Round by Round: Editing a Nanobody Against a Nocardia Oxidoreductase

The target is a nitroreductase family deazaflavin-dependent oxidoreductase from Nocardia, and the chain modelled here is: MEPGGRGPTARAPRVAGRAPGLAVVVHRGRSSGRRYRTPVTVFARDGVYRVALTYGREVDWLKNILAAGEFELEINGRTETVRAPVVRHDPKASWAPPGVRQALSALGAEFYVEAPRA
The binder is a nanobody, numbered like the target sequentially along the chain shown, and it starts as: QVQLQESGGGLVQSGGSLRLSCAASRNASFILYLGWYRQAPGNQRELVASIFDFRRIKYVDSVKGRFTISRDIAENTVYLQMNSLNPEDTAVYYCKGLVVNDYGASDYWGKGTQVTVSS

The two are predicted to dock like this:
Amino acid sequence: MEPGGRGPTARAPRVAGRAPGLAVVVHRGRSSGRRYRTPVTVFARDGVYRVALTYGREVDWLKNILAAGEFELEINGRTETVRAPVVRHDPKASWAPPGVRQALSALGAEFYVEAPRA
Amino acid sequence: QVQLQESGGGLVQSGGSLRLSCAASRNASFILYLGWYRQAPGNQRELVASIFDFRRIKYVDSVKGRFTISRDIAENTVYLQMNSLNPEDTAVYYCKGLVVNDYGASDYWGKGTQVTVSS
């Protein structure tokens, strides 16, 4: 057991203070205007939300939030308005925690969407 | 410490059904990927079905249409519904999960659950 605050056990430093978790992206169709709800895994770190684009960039939920410039995120029992989503390219998935990088690389998931937390 | 625990194995007649479960021992952990594997005596352990995130599902050909992998997010549990079982499905079934916490992600194996299908 490593002494307080610095070890890899109960006192280990947190990766950006939050593990990834379940969230729901609420988005509106570009033509229909209808609301849709898409479950995603969100990584919250350094004041930023990130979602890997494991099915690429041609998915409707992503196109909808990019067109709107904002979306609602249902996370931890609350709803937060998130603004300014931006797609980033990272072929090595270096943004992701260790272990997750390998999984994303194996899937060929080189892109993610990023937005500041409120 | 994170542990994965399988359950739901047992003895069933050919044509029958079983549902396997794999659960993590700590509620602060998040299973990002889970694969179900099986190993019959004298064989290598083989992937049967896997799920990444909520949507990337794969099955090996021999179980397609008979097995369904699914996920209960609220219970942090992954299931394998096995229908139309035949004796060739007899094996020890293991779950292997990529479990993510504040530190990063690591793979964990369960201890296995026996599935026996009688003719």
């Amino acid at each position: 057991m490593e002494p307080g605050g610095r070890g890899p056990t109960a006192r280990a430093p947190r990766v950006a203070g939050r593990a990834p978790g379940l969230a729901v992206v609420v988005h509106r169709g570009r033509s229909s205007g209808r609301r849709y709800r898409t479950p995603v895994t969100v990584f919250a770190r350094d004041g930023v939300y990130r979602v890997a684009l494991t099915y690429g960039r041609e998915v409707d939920w992503l196109k909808n939030i990019l067109a709107a410039g904002e979306f609602e995120l249902e996370i931890n029992g609350r709803t937060e308005t998130v603004r300014a989503p931006v797609v980033r390219h990272d072929p090595k998935a270096s943004w992701a925690p260790p272990g997750v990088r390998q999984a994303l690389s194996a899937l060929g998931a080189e892109f993610y969407v990023e937005a500041p937390r409120a | 410490q994170v542990q994965l625990q399988e359950s739901g194995g047992g003895l069933v007649q050919s044509g029958g059904s079983l549902r396997l479960s794999c659960a993590a021992s700590r509620n602060a952990s998040f299973i990002l990927y889970l694969g179900w594997y099986r190993q019959a005596p004298g064989n290598q352990r083989e992937l049967v079905a896997s799920i990444f995130d909520f949507r990337r599902i794969k099955y090996v050909d021999s179980v397609k249409g008979r097995f369904t992998i699914s996920r209960d997010i609220a219970e942090n549990t992954v299931y394998l519904q096995m229908n139309s079982l035949n004796p060739e499905d007899t094996a020890v079934y293991y779950c292997k999960g990529l479990v993510v916490n504040d530190y990063g992600a690591s793979d964990y194996w369960g201890k296995g659950t026996q599935v026996t299908v009688s003719s």
All structures and binding outcomes below are computed; none has been measured.

Round 1 tries D53T/A105K. The D53T/A105K variant binds the target worse, probably. In the parent sequence, D53 in CDR2 hydrogen-bonds to the target's T41, while A105 in CDR3 pairs backbone to backbone with the target's P98 and packs against G99. The model does not settle on a reliable placement for the variant, so its new contacts cannot be read. One plausible reason is that threonine lacks aspartate's charge and lysine is far bulkier than alanine. Neither edit is carried forward.

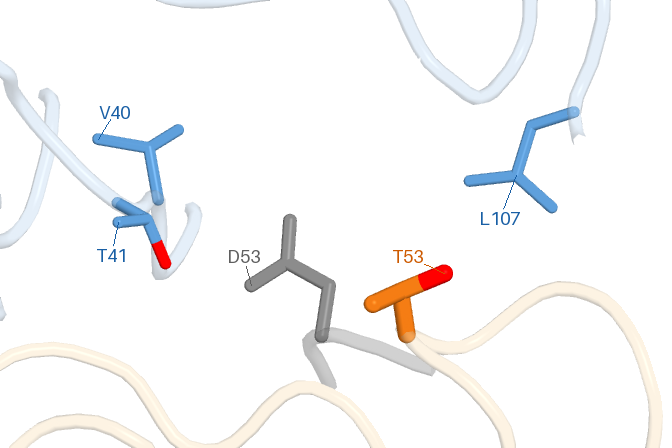
Close-up of D53T, with the old side chain in gray, the new one in orange and the target's V40, T41 and L107 in blue. Dashes in these pictures mark polar contacts in a single prediction; the text goes by what most predictions agree on, which may be fewer bonds.

Round 2 returns to position 105 with a single edit, A105G. Versus the parent sequence, the A105G variant is probably the stronger binder. The residue keeps its backbone pairing with the target's P98 but gives up the side-chain packing on G99, and the whole pose shifts. The listed contacts alone do not account for a gain; perhaps the smaller residue lets this stretch of CDR3 sit more comfortably against the target. A105G joins the parent sequence.

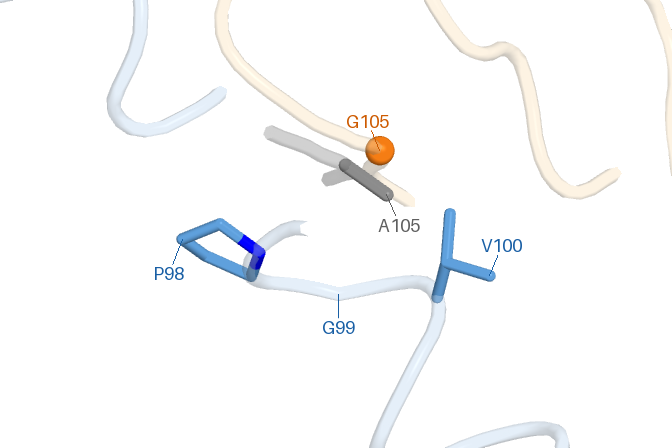
Close-up of A105G beside the target's P98, G99 and V100.

Round 3 tries R56F, in CDR2. For binding to the target, R56F is predicted to be detrimental. The arginine side chain hydrogen-bonds to the backbone of the target's T54 and packs on Y55 and L107, and its own backbone hydrogen-bonds to Y55. Phenylalanine keeps only the packing on L107. Its side chain cannot form hydrogen bonds, which probably explains part of the loss. The parent sequence keeps R56.

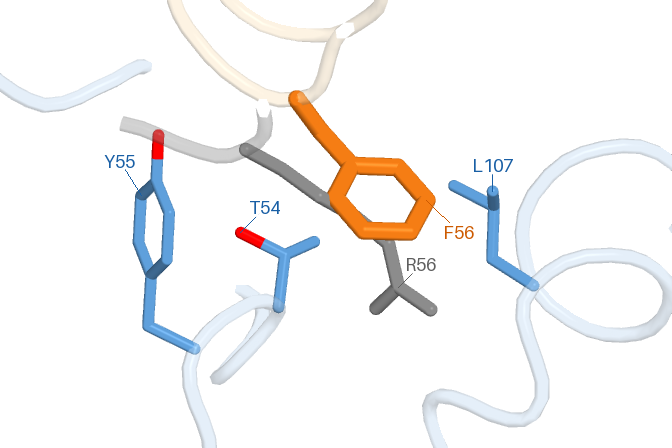
Close-up of R56F beside the target's T54, Y55 and L107.

Round 4 tries L32P/R56S. Bearing the L32P/R56S substitutions, the binder is predicted to bind the target less strongly. In CDR1, L32 packs on the target's T41 and V100; proline keeps T41 and loses V100. At position 56, serine hydrogen-bonds to T54 and still touches L107, but every contact with Y55 is gone. The pose shifts too: Y33, F52 and L98 pick up packing on A103, V100 and G99, while F54 loses V40, I73 loses L22, and G105 loses its pairing with P98. Serine is probably too short to replace arginine fully, though the two edits cannot be separated. Neither is kept.

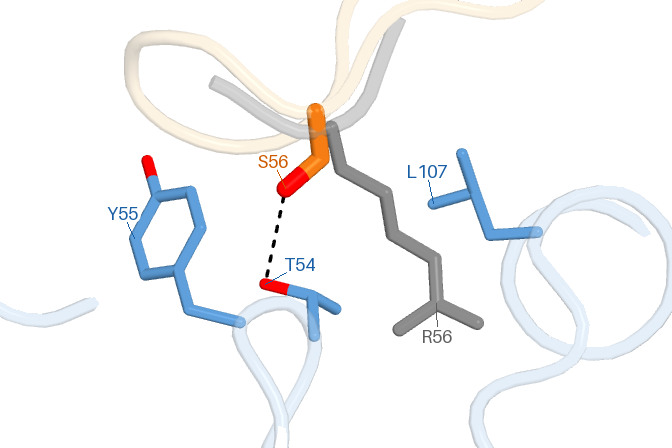
Close-up of R56S, with the old binder laid onto the new pose, beside the target's T54, Y55 and L107.

Round 5 tries V100W/D107Y, both in CDR3. For the V100W/D107Y variant, the predicted binding affinity improves. The binder's V100 packs only on the target's own V100. Tryptophan keeps that contact, adds packing on R18, A19 and P20, and hydrogen-bonds to the backbone of R18. D107 has no steady partner, whereas tyrosine packs on G99 and hydrogen-bonds to its backbone. The shifted pose costs F30 its packing on T41 and G105 its pairing with P98. Two large aromatic side chains probably cover more of the target than the residues they replace, but the credit belongs to the pair. Both edits enter the parent sequence.

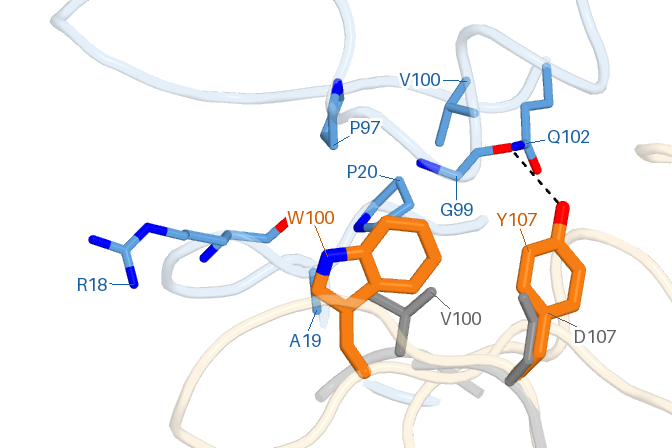
Close-up of V100W and D107Y, with the old binder laid onto the new pose, beside the target's R18, A19, P20, P97, G99, V100 and Q102.

Round 6 tries R56D/L98R. The R56D/L98R variant binds the target far worse, probably. R56 now packs on the target's T54, Y55 and L107 and hydrogen-bonds to the backbone of T54, while L98 in CDR3 packs on V100. The variant's modelled placement is too uncertain to yield new contacts. A likely problem is charge: one edit reverses it at position 56, and the other puts it where a greasy leucine met a greasy valine. The parent sequence stands.

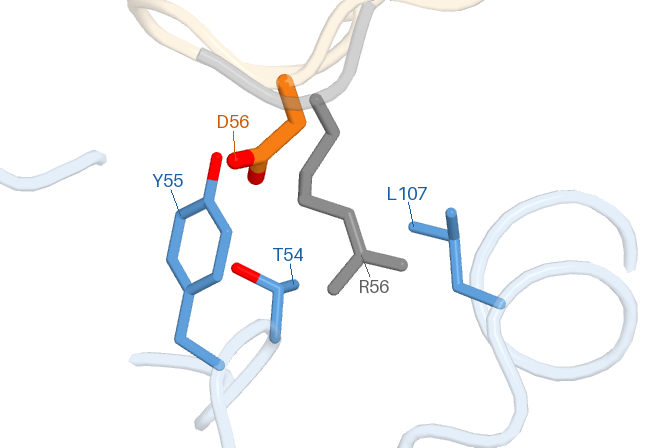
Close-up of R56D, with the variant laid onto the earlier design's pose, beside the target's T54, Y55 and L107.

Round 7 tries L32F/R55D. Versus the parent sequence, the L32F/R55D variant is probably an equally good binder. F32 trades the target's T41 for A52, T54, A103 and L104 while keeping V100. At position 55 in CDR2, arginine packs on the target's Y55 and hydrogen-bonds to it through its backbone; aspartate hydrogen-bonds to it through its side chain instead. F52 also swaps L104 for A106 as the pose shifts. Gains and losses seem to offset each other, and neither edit is carried forward.

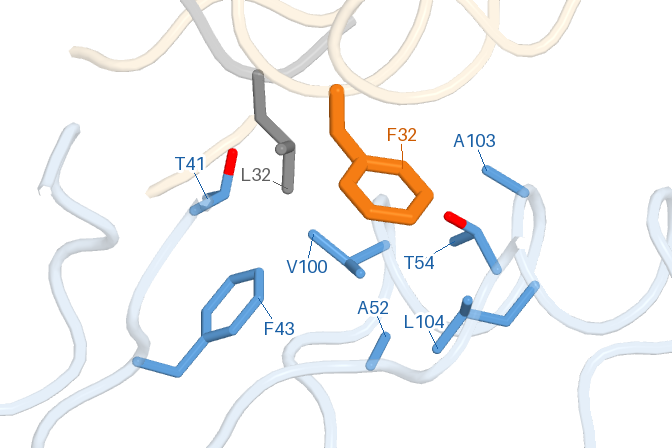
Close-up of L32F beside the target's T41, F43, A52, T54, V100, A103 and L104.

Round 8 tries F52Y/R56Q. For binding to the target, F52Y/R56Q is predicted to be strongly detrimental. Y52 touches the same residues as F52 did: T54, A103, L104 and L107. Glutamine loses the hydrogen bond to the backbone of T54 but gains a backbone one to Y55, and keeps packing on Y55 and L107. Elsewhere, F30 gains P20 and T41, R55 gains a hydrogen bond to the backbone of P39, and W100 loses R18. These contacts do not explain so large a drop; tyrosine's polar hydroxyl in a mostly greasy spot may contribute. Both edits are dropped.

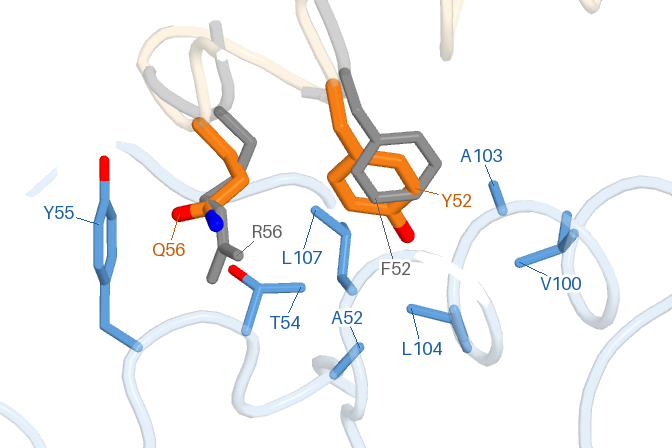
Close-up of F52Y and R56Q beside the target's A52, T54, Y55, V100, A103, L104 and L107.

Round 9 tries A28F/S29G, at the start of CDR1. Bearing the A28F/S29G substitutions, the binder is predicted to bind the target far less strongly. Both original residues only graze the target, A28 at P13 and S29 at P13 and A19, and neither replacement makes a steady contact. Elsewhere, F54 gains P13, I73 gains V15 and W100 gains F43, but W100 loses R18, A19 and P20. That loss of aromatic packing is consistent with the decline, though how these edits bring it about is unclear. The parent sequence is unchanged.

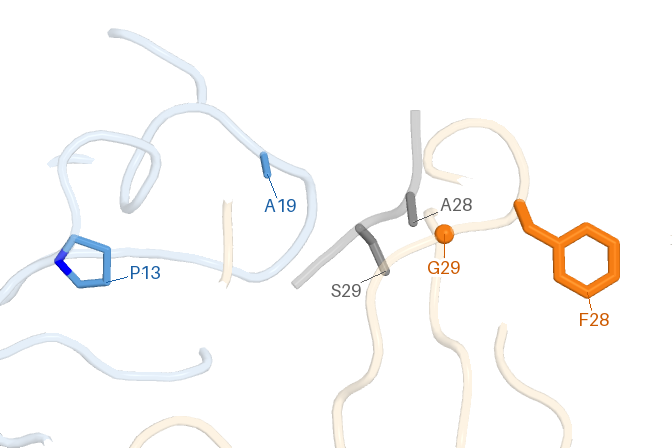
Close-up of A28F and S29G beside the target's P13 and A19.

Round 10 tries F30I/L98Y. For the F30I/L98Y variant, the predicted binding affinity declines sharply. F30 in CDR1 packs on the target's P13 and G21, and L98 packs on V100. The model gives no trustworthy placement for the variant, so what replaces those contacts is unknown. Isoleucine lacks the flat aromatic ring of phenylalanine, which may matter against proline and glycine. Neither edit is kept.

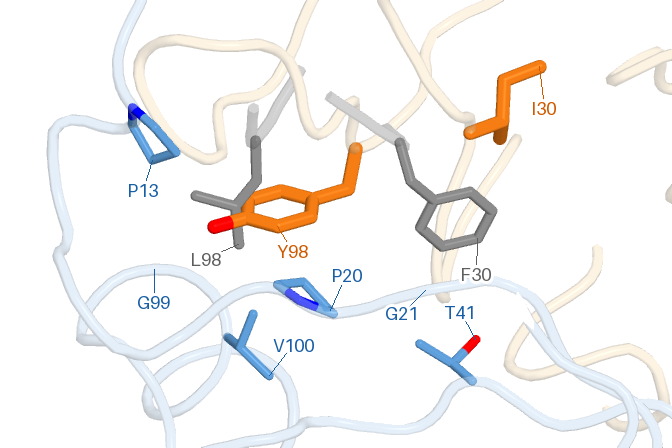
Close-up of F30I and L98Y beside the target's P13, P20, G21, T41, G99 and V100.

Round 11 tests L32F by itself. The L32F variant binds the target worse, probably. The larger ring keeps T41 and V100 and adds F43 and A103, and Y107 gains packing on Q102. In exchange, F52 loses L104 and W100 loses R18. The extra bulk may disturb neighbouring side chains more than it helps. The same edit came out level when paired with R55D, a hint that R55D may compensate for it. L32 stays.

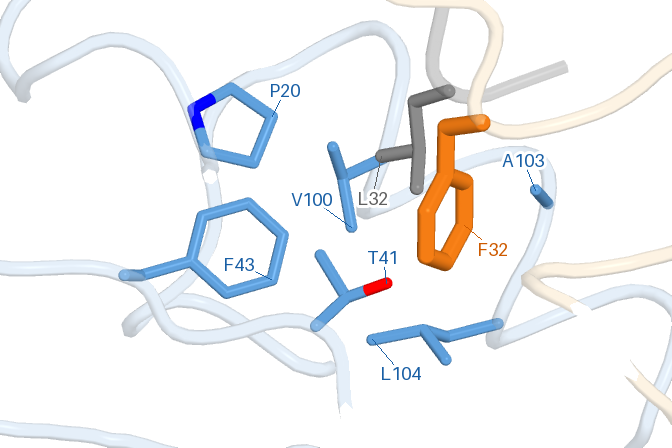
Close-up of L32F alone beside the target's P20, T41, F43, V100, A103 and L104.

Round 12 tries F52Y/L98F. Versus the parent sequence, the F52Y/L98F variant is probably a much weaker binder. Y52 again touches the same residues as F52, and F98 keeps the target's V100 while adding V15 and G99. The pose shifts, F30 gains P20 and T41, and D53 gains a hydrogen bond to the backbone of T41. On contacts alone this looks favorable, so they do not explain the result. Tyrosine's added hydroxyl remains a possible cost, but the edits are not separated. Both are discarded.

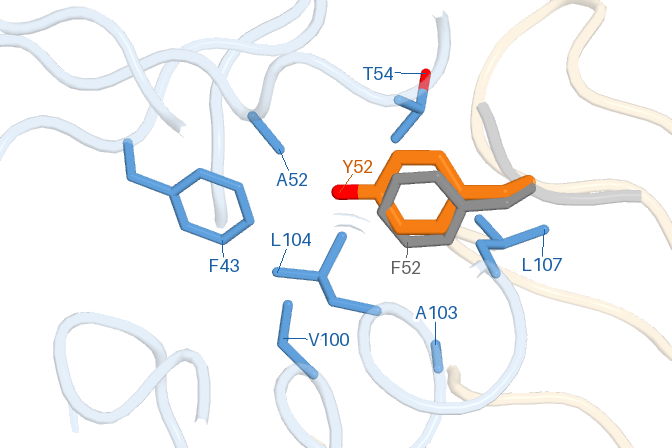
Close-up of F52Y, with the old binder laid onto the new pose, beside the target's F43, A52, T54, V100, A103, L104 and L107.

Round 13 tries F30N/D53Y. For binding to the target, F30N/D53Y is predicted to be strongly detrimental. The parent has F30 packing on P13 and G21, and D53 hydrogen-bonding to T41. The variant's modelled placement is unreliable, leaving no new contacts to interpret. Asparagine swaps a greasy ring for a small polar group, and tyrosine removes a negative charge, so both original roles are probably compromised. The parent sequence holds.

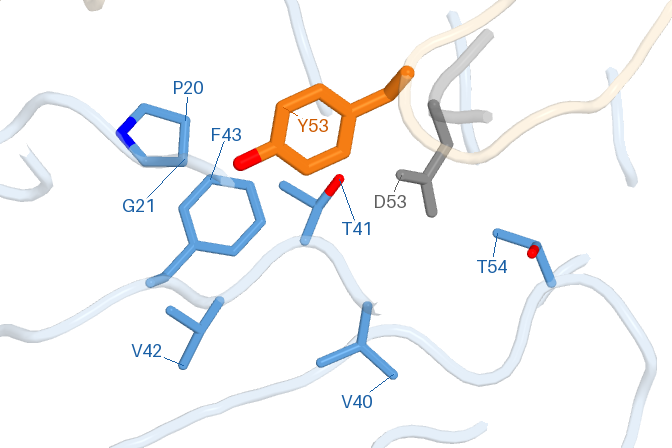
Close-up of D53Y, with the variant laid onto the earlier design's pose, beside the target's P20, G21, V40, T41, V42, F43 and T54.

Round 14 tries G104R, in CDR3. Bearing the G104R substitution, the binder is predicted to bind the target less strongly. Neither glycine nor arginine makes steady contact with the target here, and the only listed change is that F30 regains T41. The contacts therefore give no explanation. Glycine is unusually flexible, so losing it may strain the loop. G104 stays.

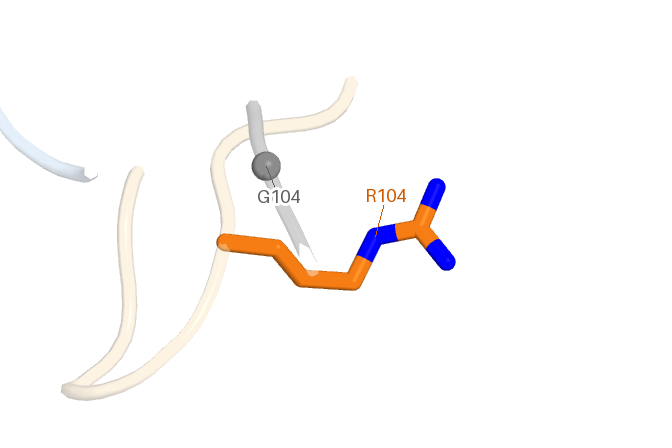
Close-up of G104R, with no target residue near enough to be drawn.

Round 15 tries F52V/R55D, both in CDR2. For the F52V/R55D variant, the predicted binding affinity improves. V52 keeps only L107 from the packing F52 had on T54, A103, L104 and L107. D55, however, hydrogen-bonds to T9 and Y55 and to the backbone of T9 and A10, and packs on P8. As the pose shifts, S29 hydrogen-bonds to the backbone of P20 and I31 packs on L22 and T41, while L32 loses V100, R56 loses L107 and W100 loses R18. The small, charged aspartate probably suits this polar loop, although the gain belongs to both edits together. Both are carried forward.

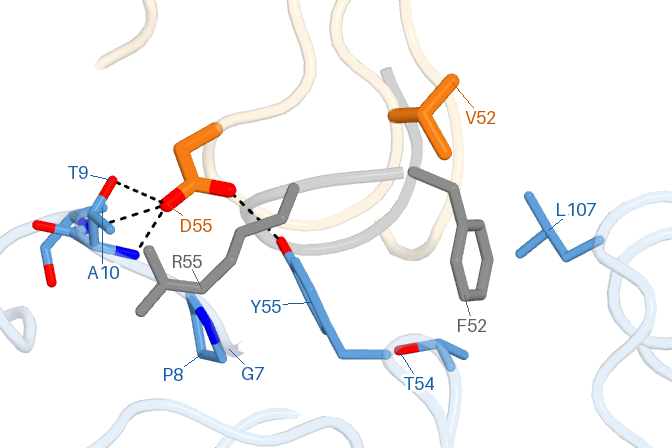
Close-up of F52V and R55D beside the target's G7, P8, T9, A10, T54, Y55 and L107.

Round 16 tries F54I/D55F. The F54I/D55F variant binds the target far worse, probably. F54 packs on the target's L22, P39 and V40 and makes a backbone hydrogen bond to Y55; D55 holds the P8 to A10 loop and Y55. The model finds no dependable placement for the variant. Phenylalanine cannot replace the hydrogen bonds of aspartate's side chain, a likely part of the loss. Neither edit survives.

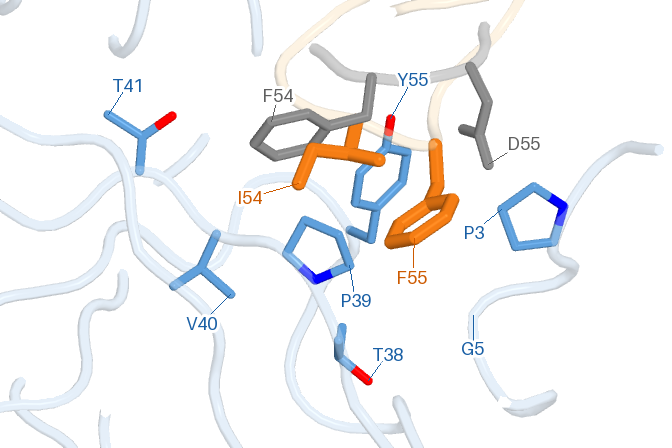
Close-up of F54I and D55F beside the target's P3, G5, T38, P39, V40, T41 and Y55.

Round 17 tries F30Y/Y107L. Versus the parent sequence, the F30Y/Y107L variant is probably a much weaker binder. F30 now only brushes L22, whereas Y30 packs on P20, G21 and T41 and hydrogen-bonds to T41. Y107 sits lightly near A103, and leucine has no steady contact. L32 regains V100, and R56 regains L107 and a backbone hydrogen bond to Y55. But S29 loses its hydrogen bond to P20, and I31 loses L22 and T41. The bulkier, polar Y30 may displace these neighbours, though the contacts do not clearly justify so large a drop. The parent sequence remains.

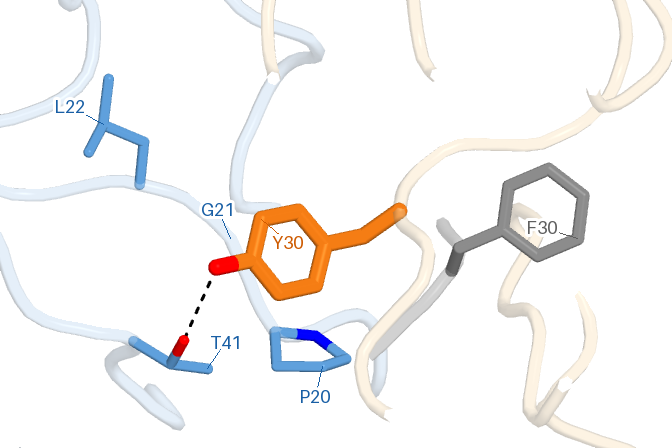
Close-up of F30Y beside the target's P20, G21, L22 and T41.

Round 18 tries L32N/G105A. For binding to the target, L32N/G105A is predicted to be strongly detrimental. L32 packs on T41 and L104, and G105 pairs backbone to backbone with P98. No reliable placement emerges for the variant. Asparagine puts a polar group where a greasy one packed, and G105A undoes the edit that helped in round 2. Both are dropped.

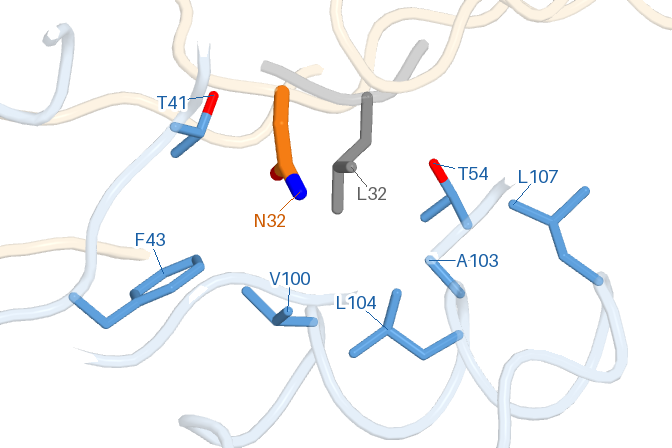
Close-up of L32N beside the target's T41, F43, T54, V100, A103, L104 and L107.

The best design is therefore the parent sequence from round 15, carrying F52V, R55D, V100W, A105G and D107Y, and it is predicted to bind far more strongly than the start: QVQLQESGGGLVQSGGSLRLSCAASRNASFILYLGWYRQAPGNQRELVASIVDFDRIKYVDSVKGRFTISRDIAENTVYLQMNSLNPEDTAVYYCKGLVWNDYGGSYYWGKGTQVTVSS

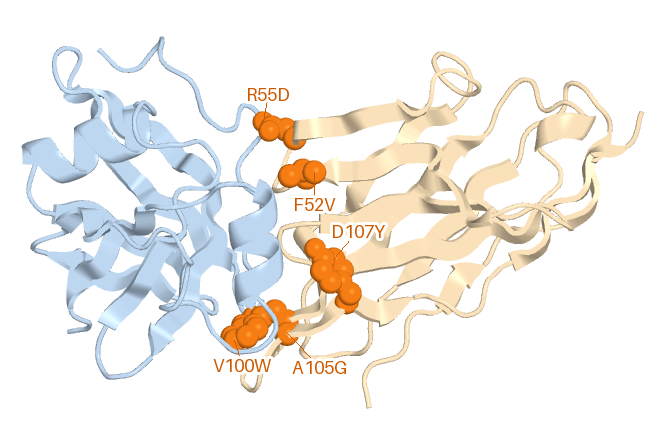
The whole final complex, with the target in pale blue, the binder in pale orange and the side chains that differ from the start as orange spheres.

What the predictions favor is a greasy core ringed by specific polar contacts. In CDR1, I31 and L32 pack around the target's L22, T41, F43 and L104. Leucine is the safest choice at 32: phenylalanine alone is predicted to be weaker, and proline and asparagine fare badly in pairs. F30 is best left alone, since isoleucine, asparagine and tyrosine all sit in losing pairs.

In CDR2, F54 covers L22, P39 and V40. Aspartate at 55 suits the T9 and A10 loop, though its predicted gain came alongside F52V. Arginine at 56 serves T54 and Y55; phenylalanine alone is predicted to be weaker there, and serine, glutamine and aspartate lose in pairs. D53 also merits keeping. At 52, valine appears in a winning pair and tyrosine only in losing ones.

In CDR3, W100 packs on P20, F43, P97 and V100, and it arrived with Y107, so their shares are unknown. D102 supplies a negative charge for R18. Glycine is favored at 105, where it pairs with P98, and at 104, where arginine is predicted to be weaker without touching the target. Leucine at 98 outlasts arginine, tyrosine and phenylalanine, all tried in pairs.

The broad cautions are to avoid placing charge or extra polarity in the greasy patches, to avoid giving up side-chain hydrogen bonds at 55 and 56, and not to assume that a longer list of contacts means stronger predicted binding.